A nanobody at the active site of a bacterial glutaredoxin

Glutaredoxins are small redox proteins that exchange disulfides through an active-site cysteine. The target here is a bacterial one, with the sequence MQPVTLYATATCPYCHRAEQLLAQKGVADVTLIRVDLDADARQRMVTVTGRRTVPQIFVGDTHVGGYDDLAALERAGKLDLLLAGA

The site centres on target residues T11, C12, P13 and Y14, beside a loop carrying T53, V54 and P55. Around them lie the arginines R17, R34, R42, R51 and R52, and a helix bearing Y67, D68 and D69. The binder is a nanobody, numbered sequentially along its chain, that starts as QVQLVESGGGSVQAGGSLRLSCAASGRTDSISTMAWFRQAPGKERENVAVILWEDGDAYYAESVKGRFTISRDNAKNTVYLQMNSLKPEDTAVYYCAALPKEHGGEFYYDEYDYWGQGTQVTVSS

Predicted structure:
């Protein structure tokens, strides 16, 4: 199971939806990075992704993108493979 | 253009309740998200609650979860913040904010396009 990292805020609707989808897929251990609580983490997110929005989702070293990107992988039947390291 | 006007602020004793309103006018069909922020003296502005315009889903900061409820009246283009079990630390200027329509899956937590003038809430012990 590849490690999953989620950049998020407490009030972000799509961050909560991403957490729910990952839980439904059996991901037990998501590394949550709270950019509303940690300005350095916010800057690192912008630097690594080029995006100023949340959520930003990584599976291993792969930048999936935001919630729509994660949901699209699930709809296409590809999210399980990515999580497994395929 | 969207115009936002807050009302309903005031003074209340701890344990009390207030209901804030934010009336939207102008190009309201372009709004995707409404939010309440607050700023206490000497502190940074913080996001308190968010509501998605389309489906009415609501999200809250941990400090207010279970005590505050954000809601929407579609017919009046108005959002509300029902604040129950108020504490002195809830004392702040409360701002309504709005984001225009955006592609899905992304959220601008600190870059809102439209802001109200703010309404003072004071909670005494």
């Amino acid at each position: 199971m590849q490690p999953v990292t989620l950049y998020a805020t407490a009030t972000c609707p799509y961050c909560h939806r991403a957490e729910q989808l990952l839980a439904q897929k059996g991901v037990a251990d998501v590394t949550l990075i709270r950019v509303d609580l940690d300005a350095d983490a916010r800057q690192r997110m912008v630097t690594v992704t080029g995006r100023r929005t949340v959520p930003q989702i990584f599976v291993g070293d792969t930048h999936v993108g935001g919630y729509d990107d994660l949901a699209a992988l699930e709809r296409a039947g590809k999210l399980d493979l990515l999580l497994a390291g395929a | 253009q969207v115009q936002l006007v807050e009302s309903g602020g005031g003074s209340v004793q701890a344990g009390g309740s207030l209901r804030l309103s934010c009336a939207a006018s102008g190009r309201t069909d372009s709004i995707s998200t409404m939010a309440w922020f607050r700023q206490a003296p000497g502190k940074e502005r913080e996001n308190v609650a968010v509501i998605l315009w389309e489906d009415g889903d609501a999200y809250y900061a941990e400090s207010v979860k279970g005590r505050f409820t954000i809601s929407r009246d579609n017919a009046k283009n108005t959002v509300y913040l029902q604040m129950n079990s108020l504490k002195p630390e809830d004392t702040a200027v409360y701002y309504c904010a709005a984001l225009p329509k955006e592609h899905g899956g992304e959220f601008y937590y600190d870059e809102y396009d439209y802001w109200g003038q703010g309404t003072q809430v004071t909670v005494s012990s």

Initially, binder V50, L52 and Y59 of CDR2 gather around target P13, while CDR3 runs along the target loop, its F107 pairing backbone to backbone with V54. All structures and effects on binding come from prediction rather than measurement, so they are at best reasonable guesses. Each round makes substitutions in the best design so far and is compared with it.

The first round makes D55->P/Y59->S in CDR2, and predicted affinity is lower. Proline still touches target R17 but cannot form the aspartate's salt bridge. Serine keeps target T11 and P13 without reaching H16. A new contact between binder L52 and target Y14 apparently does not compensate, and the starting design stays.

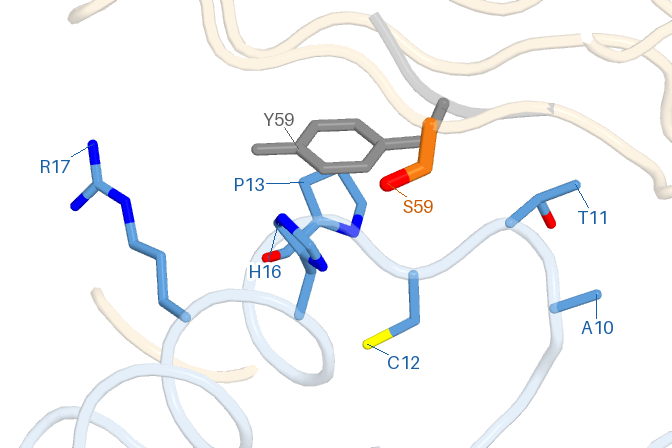
Y59->S beside target T11, P13 and H16, with the old side chain gray, the new one orange and target residues blue. Here and below, any dashes link polar atoms that lie close in one sampled model; a bond that most other predictions lack is treated as absent in the text.

V50->I/Y108->K brings a large predicted loss, and the complex can no longer be modelled reliably. Binder V50 had rested on target T11 and P13, and Y108 on T53. Isoleucine may crowd the first spot, or lysine may be repelled by the arginines near the second.

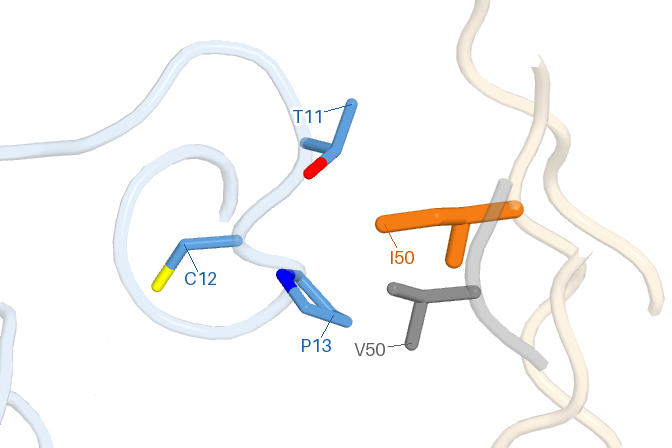
V50->I near target T11, C12 and P13.

With G105->F/F107->K in CDR3, predicted affinity is essentially unchanged. Binder F105 lies against target D68, replacing a backbone hydrogen bond. K107 only grazes target T53, giving up the packing on C12, P13 and V54 and the backbone pairing, and binder Y108 leaves T53. The contacts do not explain why this costs so little. Neither substitution is kept.

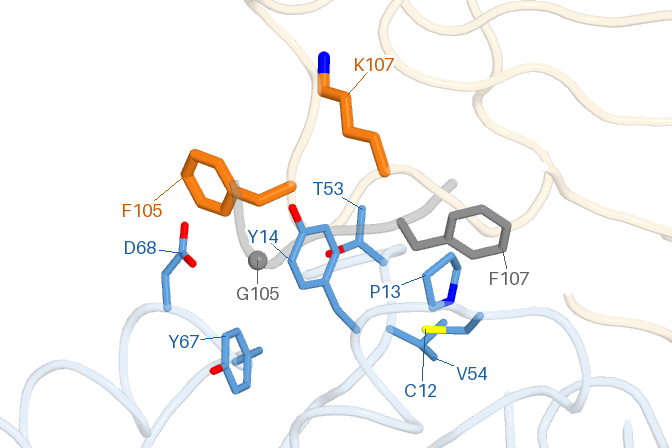
G105->F/F107->K among target C12, P13, T53, V54 and D68.

For L52->E/F107->N, the predicted effect is positive. Binder E52 retains the leucine's contact with target P13 and adds a salt bridge to R17, its methylenes supplying packing and its tip a complementary charge. N107 trades the phenylalanine's packing for contact with target Y14 but preserves the backbone pairing with V54. The salt bridge is a plausible source of the gain, though it is not isolated. Both substitutions are carried forward.

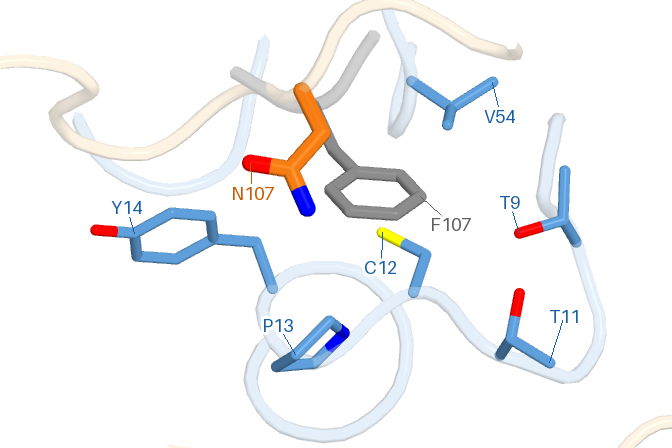
F107->N beside target C12, P13, Y14 and V54.

P100->D/E102->R makes no appreciable difference to predicted affinity. Neither CDR3 position holds a steady contact with the target before or after, which may be why even a charge reversal passes unnoticed. The pair is set aside.

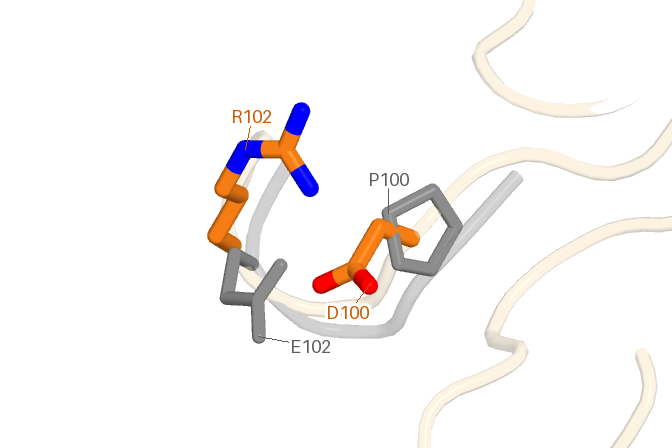
P100->D/E102->R, with no target residue close enough to be drawn.

After T33->A/E52->W/H103->S/E106->Y, predicted affinity is far lower and no dependable pose emerges. Binder T33 and H103 had no steady target contacts, but E52 paired with target R17, and E106 paired with R51 while hydrogen bonding to the backbone of G66. Replacing both acids with bulky, neutral rings is the likeliest cause.

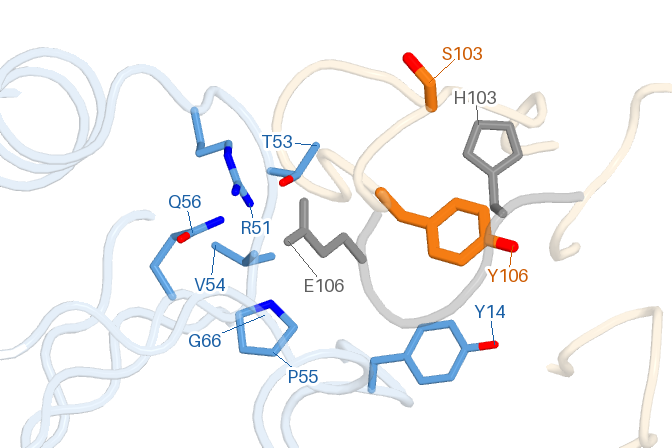
E106->Y/H103->S near target R51, T53, V54 and G66.

V50->L/G105->Y/N107->M/E111->W gives a large predicted loss, with the binder's placement left uncertain. Binder V50 had packed on target T11 and P13, and N107 on Y14, while G105 brushed the surface around Y67 and D68 and E111 brushed R52. Every replacement is larger, so crowding is plausible, but it cannot be located.

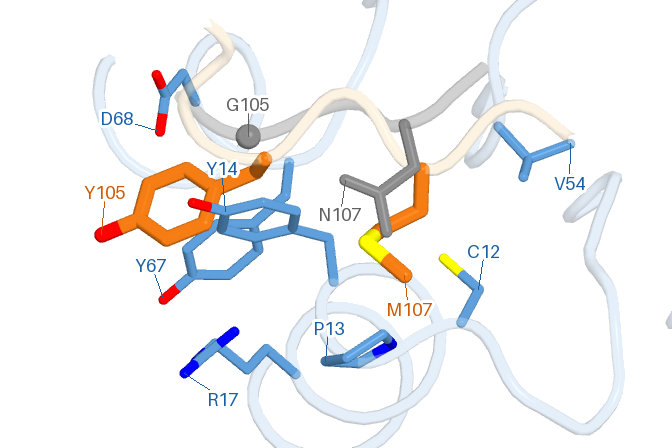
G105->Y/N107->M laid onto the earlier design's pose, near target P13, Y14, V54, Y67 and D68.

Predicted affinity holds about level with E106->T/Y109->L. Binder T106 packs on target V54 and gives up the glutamate's links to R51 and G66, but it also removes a negative charge from beside target D69. L109 keeps only R42 of the tyrosine's partners, losing target T9, V35 and D36. Gains and losses may cancel, and the round 4 design stays.

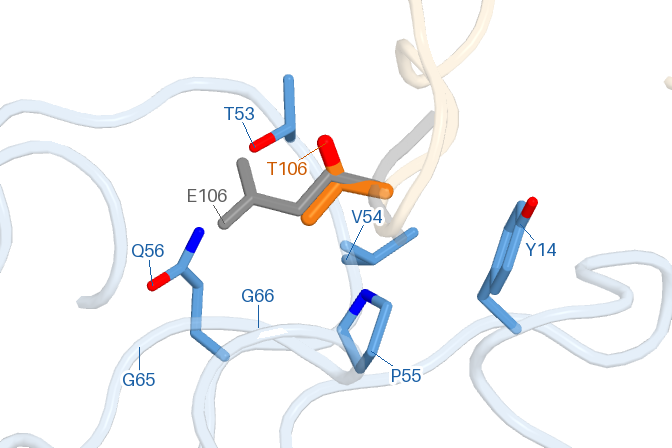
E106->T beside target T53, V54, P55 and G66.

The predicted effect of Y59->L/G105->L is strongly negative, and the model settles on no trustworthy arrangement. Leucine replaces the binder ring that spanned target T11, P13 and H16, and also adds bulk where glycine lay near target Y67 and D68. Either could disturb the fit.

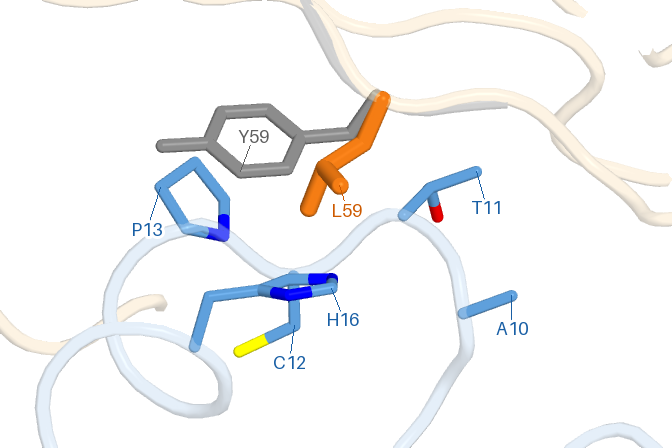
Y59->L laid onto the earlier design's pose, beside target T11, P13 and H16.

L99->E/E106->T yields a predicted gain. Binder T106 now hydrogen bonds to target T53 and packs on T53, V54 and P55, a good use of a short side chain with both a hydroxyl and a methyl. Binder N107 gains a hydrogen bond to the backbone of target Y14. Position 99 has no steady target contact either way, yet the same threonine gave no gain in round 8, so its companion seems to matter. Both substitutions are kept.

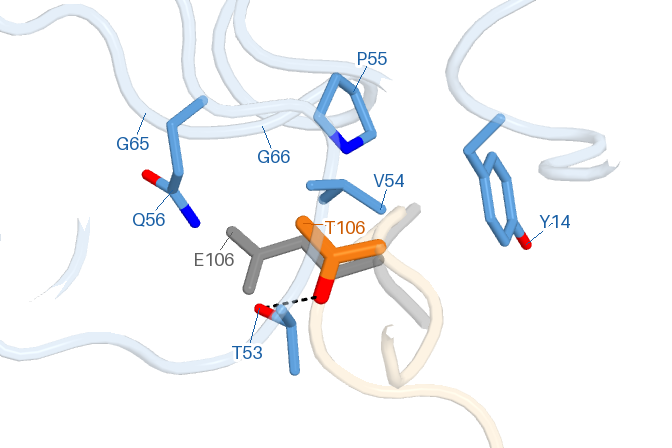
E106->T with target Y14, T53, V54 and P55.

With N107->Y/Y108->S, predicted affinity is higher. Binder Y107 exchanges the asparagine's contact with target C12 and its hydrogen bond to Y14 for ring packing on P13 and Y14, still pairing with the V54 backbone. S108 only skims target R52 and T53, where tyrosine had packed on T53, and binder D110 gains a salt bridge to R52. The smaller residue may give that arginine room. This becomes the best design so far.

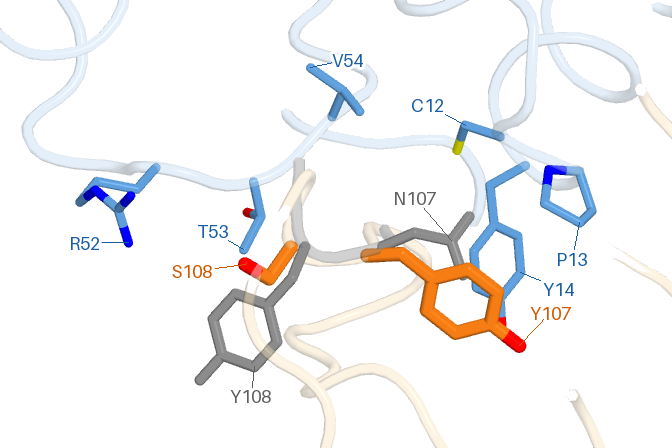
N107->Y/Y108->S along target P13, Y14, R52, T53 and V54.

H103->G/S108->D has a negative predicted effect and is dropped. Binder D108 forms a salt bridge with target R52, while glycine loses the histidine's packing on R51 and may loosen the loop. Since binder D110 already engages R52, another acid may add little.

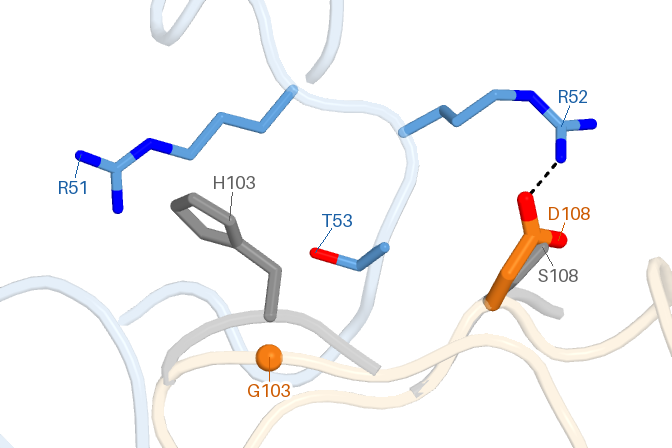
H103->G/S108->D near target R51, R52 and T53.

Predicted affinity is lower with G104->W/T106->L. Binder W104 covers target Y14, Y67 and D68, far more than glycine did, but L106 keeps only packing on T53, without the hydrogen bond. Binder E102 and G105 lose hydrogen bonds to target Y14 and D68, and Y107 shifts from Y14 toward T11 and V54. The added nonpolar contact seems a poor exchange for these polar links, and the round 11 design stays.

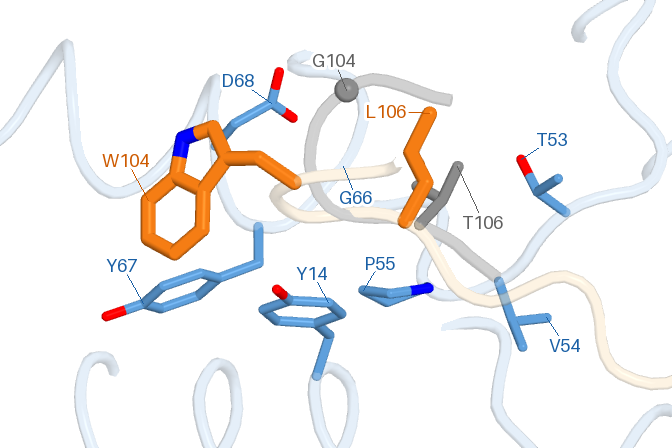
G104->W/T106->L among target Y14, T53, Y67 and D68.

E52->G/Y59->F/E102->R/Y107->W produces a large predicted loss and no credible pose. The substitutions remove binder E52's salt bridge to target R17, the hydroxyl of Y59 and the acid that hydrogen bonded to target Y14, and they enlarge the ring resting on P13 and Y14. Their separate costs are unknown.

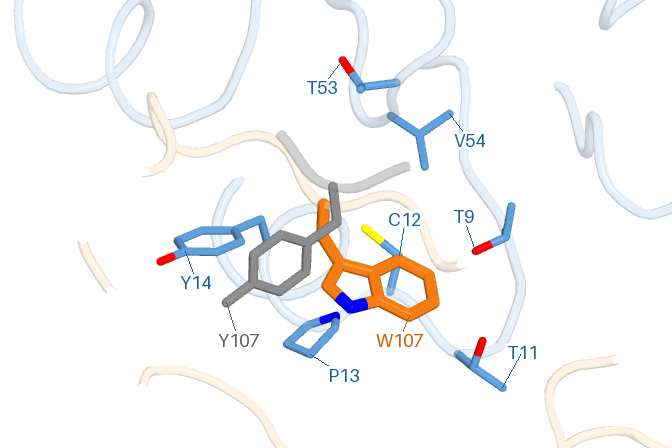
Y107->W near target C12, P13, Y14 and V54.

For E102->R/G104->D/Y107->N/Y109->L, predicted affinity is higher. Binder D104 makes a salt bridge to target R51 and backbone hydrogen bonds with Y67 and D68, where glycine made only glancing contact. R102 packs on target T53 instead of bonding to Y14, and binder K101 takes over Y14 while pairing with D68. N107 packs on target C12 and P13 and bonds to the backbones of Y14 and V54. L109 leaves target T9 for V35, R42, R52 and V54, adding a backbone bond with R52.

Since the substitutions at 102 and 109 appeared earlier without benefit, the gain probably reflects the loop settling as a whole. All four are carried forward.

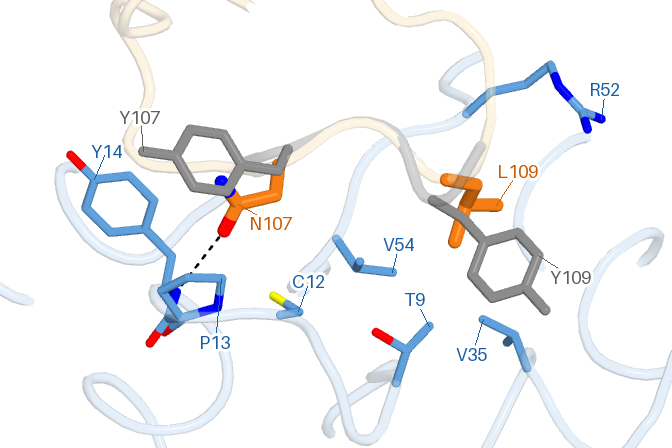
Y107->N/Y109->L among target C12, P13, Y14, V35, R52 and V54.

Y59->W/S108->D leads to a large predicted loss. Tryptophan touches the same target residues as tyrosine, T11, P13 and H16, and binder D108 again pairs with target R52. However, binder L109 and D110 lose their bonds to R52, and D104 loses R51. The new acid may compete with its neighbours for the arginine, although the larger ring could also shift the binder.

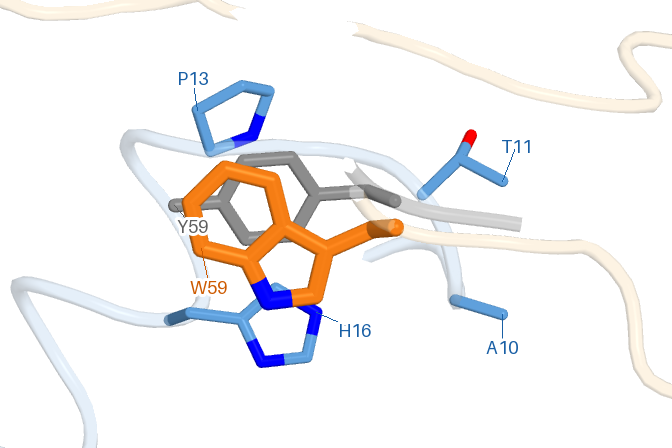
Y59->W beside target T11, P13 and H16.

The predicted effect of H103->R/G105->M is strongly negative. Binder R103 finds no steady partner, where histidine had grazed target D68. M105 packs on target Y14, Y67 and D68 but forfeits the glycine's backbone hydrogen bonds to the latter two. Binder K101 also loses target Y14, and the distant E62 loses R34, suggesting that the whole binder shifts.

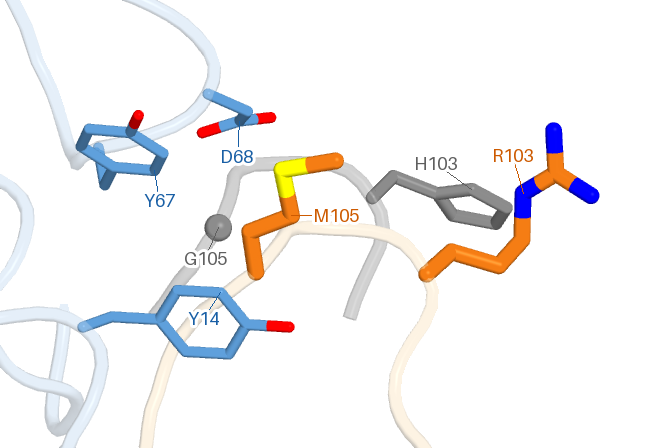
H103->R/G105->M near target Y14, Y67 and D68.

With G105->S/T106->L, predicted affinity is far lower. Binder S105 scarcely reaches target D68, and the glycine's backbone bonds are gone. L106 lies on target Y14 rather than T53, V54 and P55. Binder K101 loses target Y14 and D68, and R102 loses T53. Two modest enlargements appear enough to unseat this part of the loop.

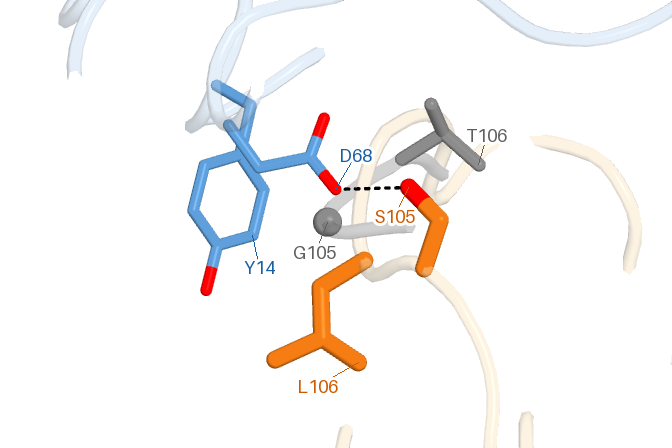
G105->S/T106->L near target Y14 and D68, with the old binder laid onto the new pose.

The best design overall is that of round 15, with a confidently modelled interface and far higher predicted affinity than the start. It carries L52->E/L99->E/E102->R/G104->D/E106->T/F107->N/Y108->S/Y109->L, giving the sequence QVQLVESGGGSVQAGGSLRLSCAASGRTDSISTMAWFRQAPGKERENVAVIEWEDGDAYYAESVKGRFTISRDNAKNTVYLQMNSLKPEDTAVYYCAAEPKRHDGTNSLDEYDYWGQGTQVTVSS

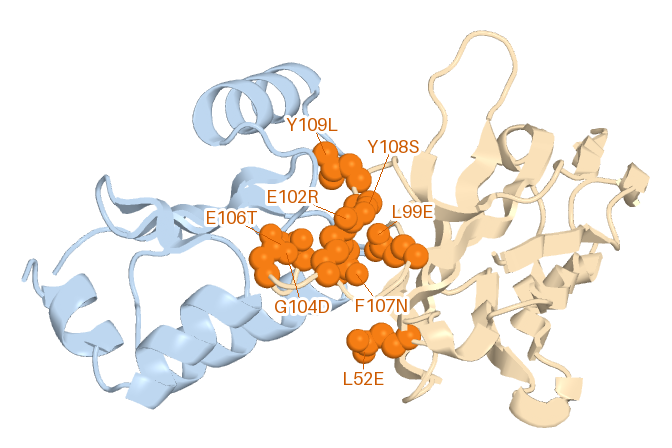
The final complex, with the target pale blue, the binder pale orange and side chains that differ from the start as orange spheres.

Against this target, the predictions favor a CDR3 that lies close enough to share backbone hydrogen bonds, through binder positions 104 and 105 at the start of the target's Y67 helix, 107 at V54 and 109 at R52. The preferred side chains are compact: aspartate at 104, glycine at 105, threonine at 106, serine at 108 and leucine at 109. Position 107 accommodates asparagine or tyrosine, each retaining the backbone pairing.

Around target T11 and P13, the predictions favor keeping binder V50 and Y59, supported by framework N47. At the rim they favor matched charges: binder E52 with target R17, E62 with R34, E44 with R42, D104 with R51, D110 and E111 with R52, and K101 with D68.

The changes to avoid are those that recur in predicted losses, bearing in mind that none was tried alone: enlarging binder V50, replacing Y59, E52 or H103, placing leucine or tyrosine at 106, and putting a charge at 108. Replacing G105 is also risky, having been tolerated only once, in the starting design. Extra packing or an extra salt bridge is not predicted to help when it comes at the expense of the loop's existing bonds.